The surface this binder covered, on a nickel-binding periplasmic protein from Herbaspirillum, was mostly loops, rich in aromatic side chains and prolines, with a short helical stretch among them. The binder was an 85-residue miniprotein that lay across it with an N-terminal loop and its first two helices.

Target sequence: MKISRRSVLGSLLLSAVFGPGLAMADTPVQKQTDTLIYLHAVEPASLFQWWTQATYPKREILDSLVYLDENSKLHPWLAKSWSQKGTVWTFKLRDDVTFIDGSRLDAATVAKNFDFWKKLTTSVPDSYFKDAKVVDQYTVEFHTTHPQPYLADMLSSALFGINSGPSLDRDLKELGEKPIGSGPFYLKEWKHGEEIVFERNDN

Starting binder: SDDLLDEIYYGIPKELMKLMNHIMRRMLEDKNYNEEPIKEMKELIKLIEEVIEKIDPKNEEIRETLEQMKETVKQTKEVLKQMEQ

Predicted complex (target, then binder):
Amino acid sequence: MKISRRSVLGSLLLSAVFGPGLAMADTPVQKQTDTLIYLHAVEPASLFQWWTQATYPKREILDSLVYLDENSKLHPWLAKSWSQKGTVWTFKLRDDVTFIDGSRLDAATVAKNFDFWKKLTTSVPDSYFKDAKVVDQYTVEFHTTHPQPYLADMLSSALFGINSGPSLDRDLKELGEKPIGSGPFYLKEWKHGEEIVFERNDN
Amino acid sequence: SDDLLDEIYYGIPKELMKLMNHIMRRMLEDKNYNEEPIKEMKELIKLIEEVIEKIDPKNEEIRETLEQMKETVKQTKEVLKQMEQ
Repeated sequence: MKISRRSVLGSLLLSAVFGPGLAMADTPVQKQTDTLIYLHAVEPASLFQWWTQATYPKREILDSLVYLDENSKLHPWLAKSWSQKGTVWTFKLRDDVTFIDGSRLDAATVAKNFDFWKKLTTSVPDSYFKDAKVVDQYTVEFHTTHPQPYLADMLSSALFGINSGPSLDRDLKELGEKPIGSGPFYLKEWKHGEEIVFERNDN
Repeated sequence: SDDLLDEIYYGIPKELMKLMNHIMRRMLEDKNYNEEPIKEMKELIKLIEEVIEKIDPKNEEIRETLEQMKETVKQTKEVLKQMEQ
């Protein structure tokens, strides 16, 4: 049973290679902790948050107000807490978040993102996003035309990732070339037709 | 520019479909068949349908994907109608 014994020995060697010390001797190519390389198999037309969900890890660049886990439960992310009273959703923001461009997360930044989303498409109805109101530096309200019990769930989508305030002064093409968020990685370089390089955000 | 803009709009209904499925799941698990969540879901479905209708399919693959989205929306509307009963 030559083949069976060779296969068993091959499996044992593979198991030994999985050990910490032996894995270093025959380490497969891995992405470094400081760098994430998006390999060019299907290059996105834009890194804008509405397009790029299927083709790059937008969650690594942009954070949302709330996080939705695999059990359909909402958790704090950029917002520490939230509540609904009728047609008013109130979000209390973290005060310790900085975007890669040095600007800070605050209520004005969130309201600016909301206004940006509404300007990009006429398909976003006032029933979800009537307006956004800055209450204080770290408190923002989203207003709806009638109660929307799942608005926080909607805001957990990558569709509503938060861009830095200054980045939203650029046009859509420029924003899609270099999104600026608060996530664990940022766009270092986009070599069109080759690769997209992301680097760890040390903040 | 026209092709780039159409590709950006393609991502919108995909994300909205994920939200539709998530909220429907929550409504069913929580047995939340009240008037407000049902109205919210109907509005989300209408938004998805309106966005899909604005997309000019550039090739057969995109057209087929949009048709699959329309079929999923139709099935979701049927479930929602049963929840109202």

Every structure and binding effect here was computed, and none was measured. In the starting model, the binder's N-terminal loop met target W50 and W51, helix 1 ran along target Y150 to L159, and helix 2 covered target S123 to Y128 and H146 to Y150. Each round mutated the working design, meaning the best binder so far, and was judged against it.

Round 1, E7Y with L47V, rendered the binder less potent in the prediction. In the binder's loop, Y7 lay against target W51 as E7 had. On helix 2, V47 kept target S123 and P125 but no longer reached Y128. Valine may have been too small for that patch, though the paired mutation left the cause open. Both were dropped.

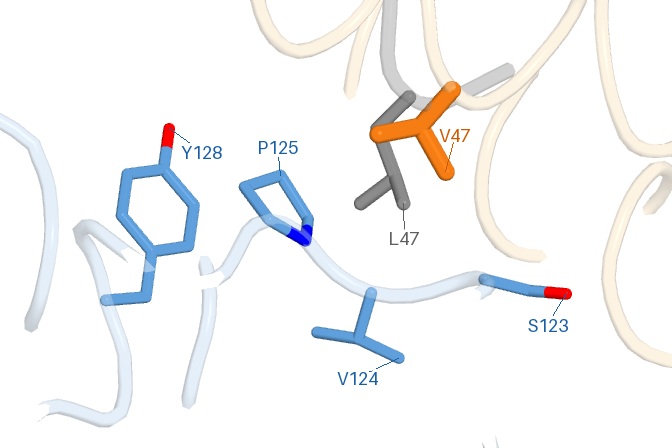
L47V beside target S123, V124, P125 and Y128, with the old side chain gray, the new one orange and target residues blue. Here and below, any dashes link polar atoms that lie close in one sampled model; a bond that most other predictions lack is treated as absent in the text.

Round 2 evaluated I8M with I12Y, which neither helped nor hurt predicted binding. M8 kept the loop's contact with target W50 and W51. Y12, on helix 1, stayed on W50, adding a backbone hydrogen bond to it and a contact with target L159, while binder E15 lost its hydrogen bond to target S157. The gains and losses may have cancelled, and neither mutation was kept.

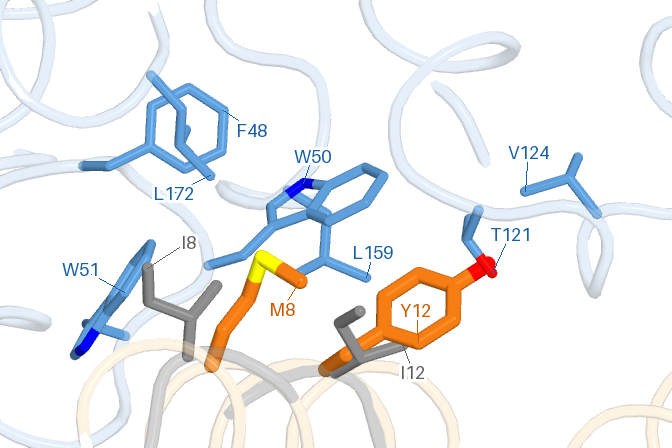
I12Y and I8M near target F48, W50, W51 and L159.

In round 3, E15P with E36R, predicted affinity fell far below the working design's. Binder E15 had hydrogen-bonded to target S157 and touched L159, while E36 had rested on target P147 and P149. The variant could not be placed reliably, so its contacts were unknown. Proline lacks the amide hydrogen a helix needs and could have disrupted helix 1, but the charge reversal on helix 2 was also a suspect. Both were discarded.

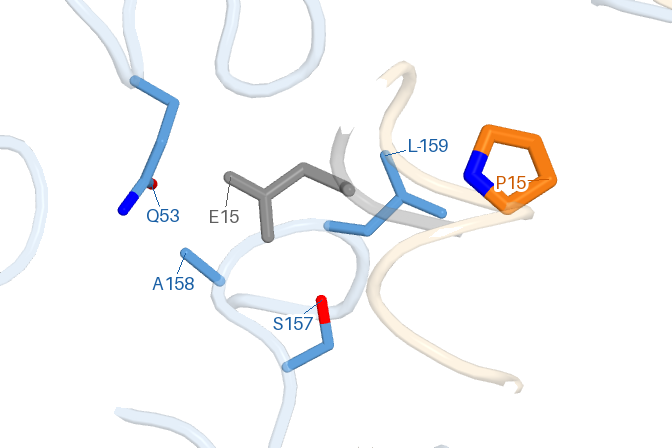
E15P laid onto the earlier design's pose, near target Q53, S157, A158 and L159.

Round 4 paired E40R with E43K, an unfavorable combination for modelled binding. On helix 2, E40 had hydrogen-bonded to target Y128 and the Y150 backbone, and E43 to target H146 and Q148. No trustworthy pose emerged for the variant. Replacing two hydrogen-bond acceptors with long, positive donors plausibly upset that polar network, and the glutamates stayed.

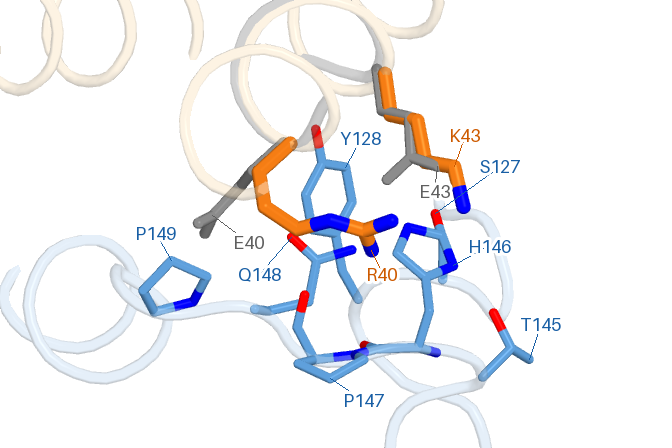
E40R and E43K laid onto the earlier design's pose, near target Y128, H146, Q148 and P149.

Round 5 tested P37A with L47F, and the computed call was favorable. A37 kept target Y150 and let go of P149. F47 traded target Y128 for V124 while holding S123 and P125, so losing Y128 was not necessarily costly here. A flat ring suits a proline-containing surface, and alanine suits a helix, so either could have contributed. Both entered the working design, even though hydrogen bonds to target S157 and Y150 had disappeared.

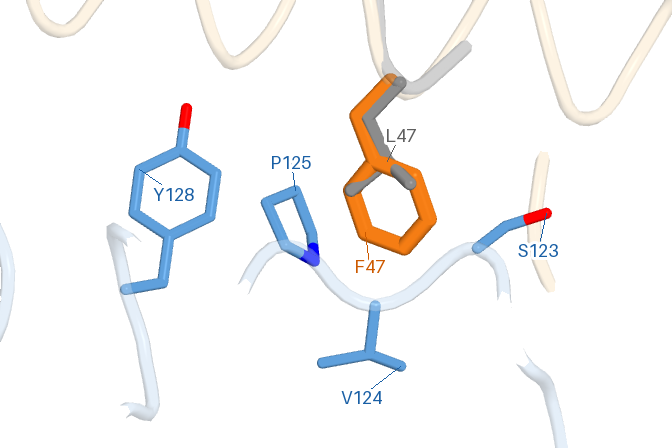
L47F beside target S123, V124, P125 and Y128.

Round 6, R25N with F47I, was probably indistinguishable from the working design in predicted affinity. The pose shifted, and N25 on helix 1 gave up the arginine's hydrogen bond to target S72, touching target L9 instead. I47 covered target S123, P125 and Y128, as leucine had. That suggested position 47 did not strictly need a ring. Neither mutation was retained.

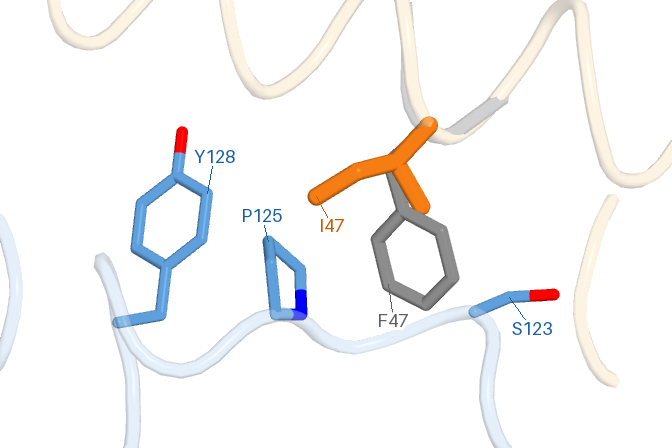
F47I beside target S123, P125 and Y128, with the old binder laid onto the new pose.

In round 7, I8E with D30E was predicted to make the binder more potent. I8 had lain against target F48 and W50, whereas E8 had no stable partner, and position 30 only grazed target Y150 before and after. However, the binder moved: its L4 reached target F48, its Y9 reached W51, and its N32 regained a hydrogen bond to Y150. The benefit may have come from this resettling, since the mutated side chains did not explain it. Both were carried forward.

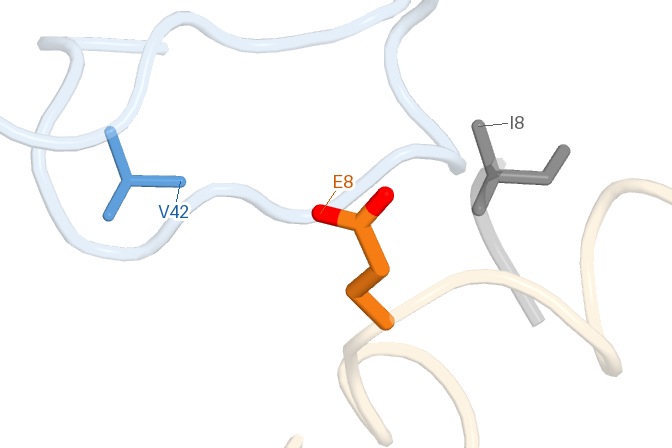
I8E near target V42, with the old binder laid onto the new pose.

Round 8 looked at Y9F with Q68K, which made no real difference to computed binding. The pose shifted, and F9 did not keep the tyrosine's contact with target W51. Binder position 68, on helix 3, had no consistent target contact as either residue. The Y9 contact therefore seemed dispensable, and the working design stood.

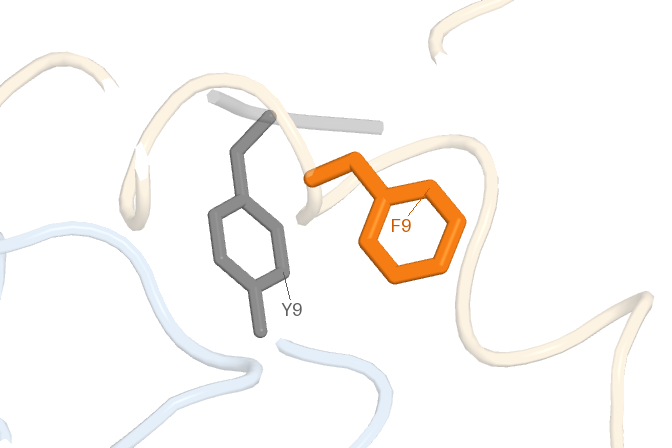
Y9F with the old binder laid onto the new pose and no target residue close enough to draw.

With E36K and E64R in round 9, predicted affinity dropped sharply. E36 had sat against target P147 and P149, but K36 only brushed P149. Position 64 on helix 3 stayed out of steady contact, and the binder's loop lost target F48 and W51. As in round 3, a positive residue at 36 accompanied a large loss, although neither round isolated it and uncharged prolines offered no obvious reason. Both were rejected.

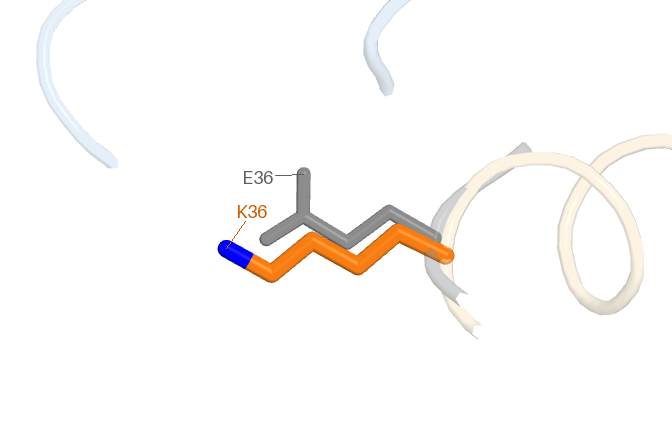
E36K with the old binder laid onto the new pose and no target residue within drawing range.

Round 10 brought I23L with Q68W, a strongly unfavorable pairing in the prediction. I23 on helix 1 had nestled against target Y150 and D153, while binder Q68 had no regular partner. The variant's placement was too uncertain to read. Leucine's different branching might have spoiled a close fit, or tryptophan might have disturbed helix 3. Neither was kept.

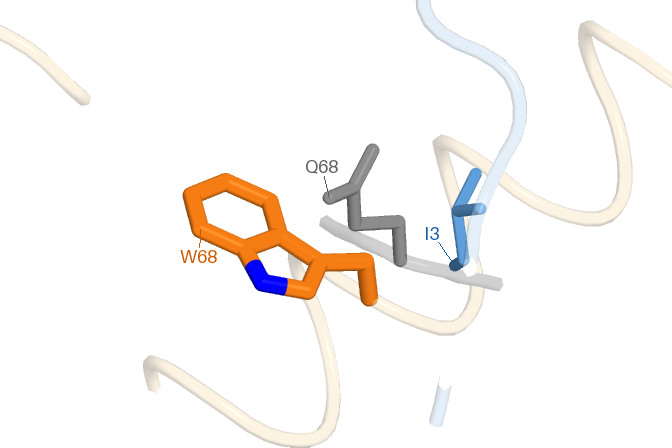
Q68W laid onto the earlier design's pose, near target I3.

Round 11 assessed E36D with E40G, and the predicted effect on binding was favorable. D36 kept target P147 but not P149. G40 gave up the glutamate's contacts with target Q148 and Y150, leaving a backbone hydrogen bond to Y128. As the pose shifted, binder E30 hydrogen-bonded to target Y150, E43 met S127, and L44 reached M154. Glycine usually costs helix stability, but the smaller residues may have let helix 2 seat better. Both joined the working design.

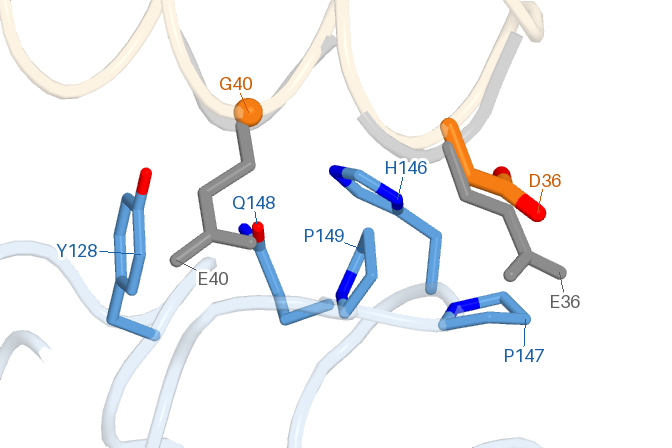
E40G and E36D near target Y128 and H146 to P149, with the old binder laid onto the new pose.

Round 12, L4Y with Q68H, probably bound much like the working design, going by the model. Y4 kept the leucine's contact with target L172 and added W51. H68 on helix 3 picked up target G19 and P20, outside the main site. These extra peripheral contacts brought no evident benefit, and the pair was set aside.

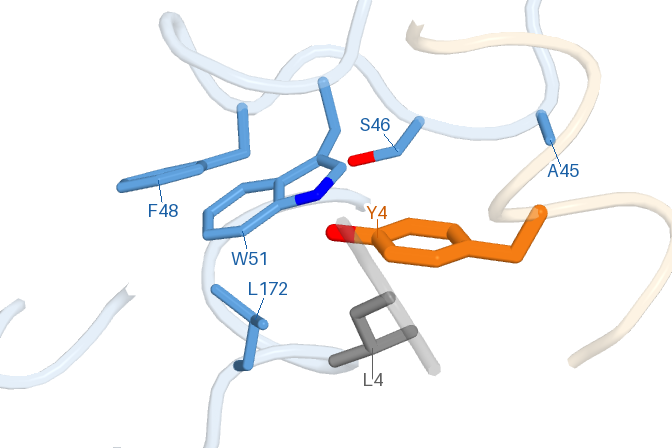
L4Y near target F48, W51 and L172, with the old binder laid onto the new pose.

In round 13, E7D with M69Q left the binder neither more nor less potent in the prediction. The shorter D7 lost target W51, and position 69 on helix 3 had no lasting contact either way. In the shifted pose, binder R25 hydrogen-bonded to target S72. The E7 contact appeared to be minor or easily offset, and neither mutation went forward.

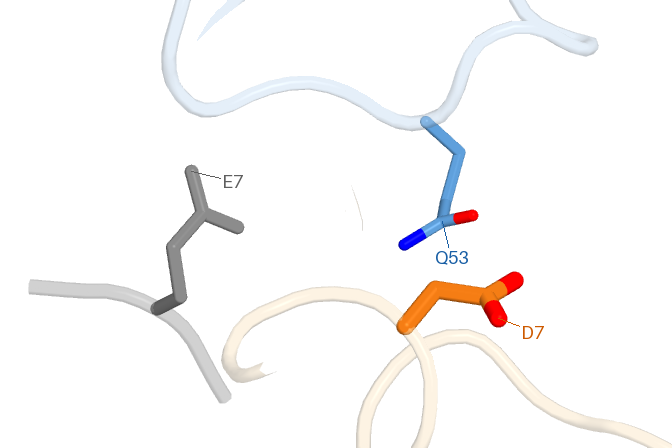
E7D near target Q53, with the old binder laid onto the new pose.

Round 14 evaluated Y9T with E43F, which hurt predicted binding. Y9 by then had no steady partner, and T9 gained target T52. E43 had hydrogen-bonded to target S127, H146 and Q148, whereas F43 merely leaned on S127 and Y128. A phenyl ring cannot replace those bonds, making it the likelier cause, though it was not tested alone. Both were dropped.

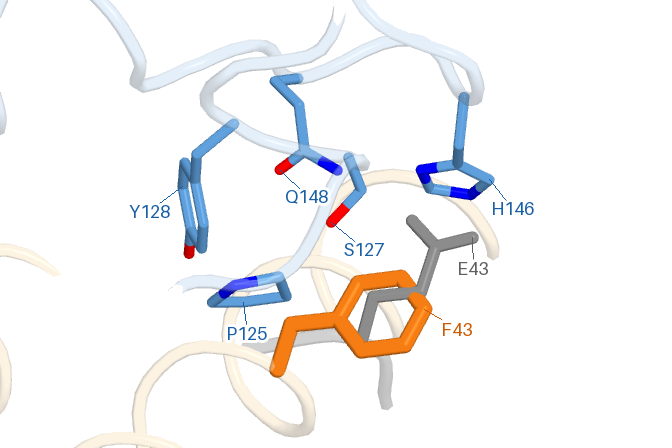
E43F among target S127, Y128, H146 and Q148.

With E29V and F47Y in round 15, computed affinity held level. Position 29 made no regular target contact before or after. Y47 kept target S123, V124 and P125, and its hydroxyl group offered a route to the new hydrogen bond with the T122 backbone. Such a bond may only repay the cost of displacing water. The working design kept E29 and F47.

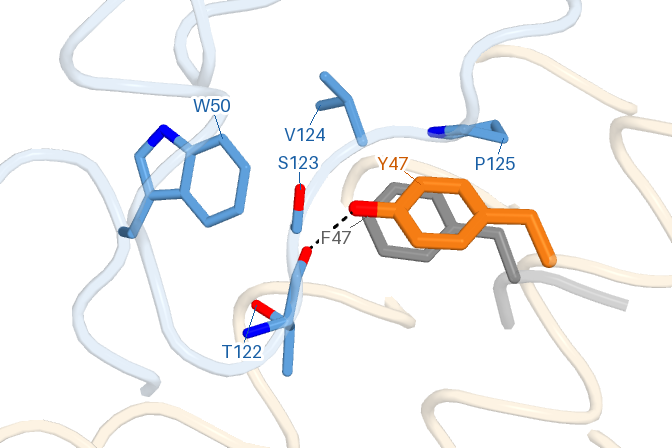
F47Y beside target T122, S123, V124 and P125.

Round 16 combined L4F with L5A, for no appreciable effect on modelled binding. F4 added target W51 to its contact with L172, much as tyrosine had, while A5 lost the leucine's hold on target L120 and T121. The pose shifted, and the loop again looked tolerant of trading one contact for another. Neither was adopted.

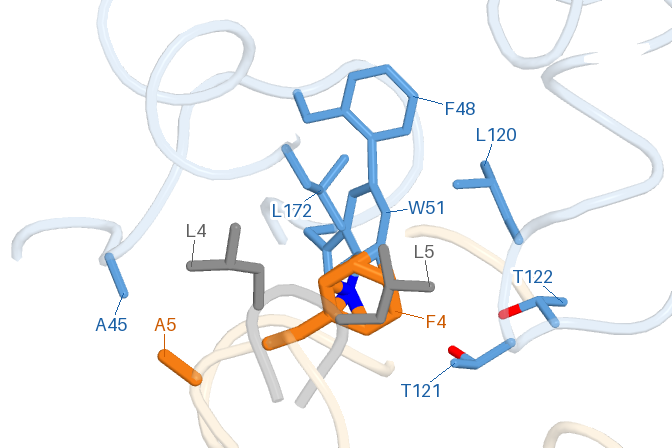
L4F and L5A near target W51, L120, T121 and L172.

Round 17 tested H22W with G40Q, and the predicted verdict was strongly unfavorable. W22 on helix 1 still touched target L68 and S72 but lost the histidine's contact and hydrogen bond with D153. Q40 restored glutamate-like contacts with target Q148 and Y150, yet the pose moved, separating binder I23 from target D153, E43 from S127, and L44 from M154. Added bulk at either position could have unseated the helices. Both were rejected.

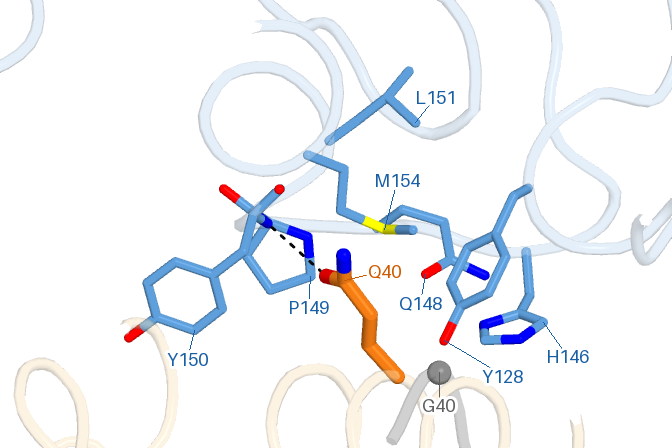
G40Q near target Y128, Q148, P149, Y150 and M154.

The best design overall was the one from round 11, carrying I8E, D30E, E36D, P37A, E40G and L47F. It was predicted to bind far better than the starting binder, with a confidently modelled interface.

Final binder: SDDLLDEEYYGIPKELMKLMNHIMRRMLEEKNYNEDAIKGMKELIKFIEEVIEKIDPKNEEIRETLEQMKETVKQTKEVLKQMEQ

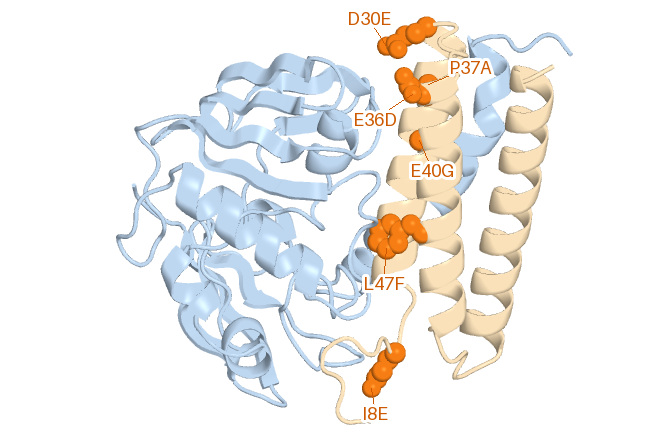
The whole final complex, with the target pale blue, the binder pale orange and side chains that differ from the start as orange spheres.

Since the mutations came in pairs, preferences at single positions remained inferences. On helix 1, the predictions favored keeping the residues gathered around target Y150 to S157: hydrophobic L19, I23 and M27 for packing, H22 for a hydrogen bond to D153, and R26 for a salt bridge to it. Binder E30 and N32 supplied polar partners for target Y150.

On helix 2, they favored a short acidic residue at 36, alanine at 37, glycine at 40 beside target Y128, and glutamate at 43 for target S127, H146 and Q148. Beyond these came L44 against target Y128 and M154, and a hydrophobic or aromatic side chain larger than valine at 47, over target S123 to P125. The N-terminal loop was more forgiving, and extra aromatic contact with target W51 brought no predicted gain.

The changes to avoid, each seen in a pair with weaker predicted binding, were proline at 15, tryptophan at 22, leucine at 23, positive charges at 36, 40 or 43, glutamine in place of G40, and loss of the hydrogen-bonding side chain at 43.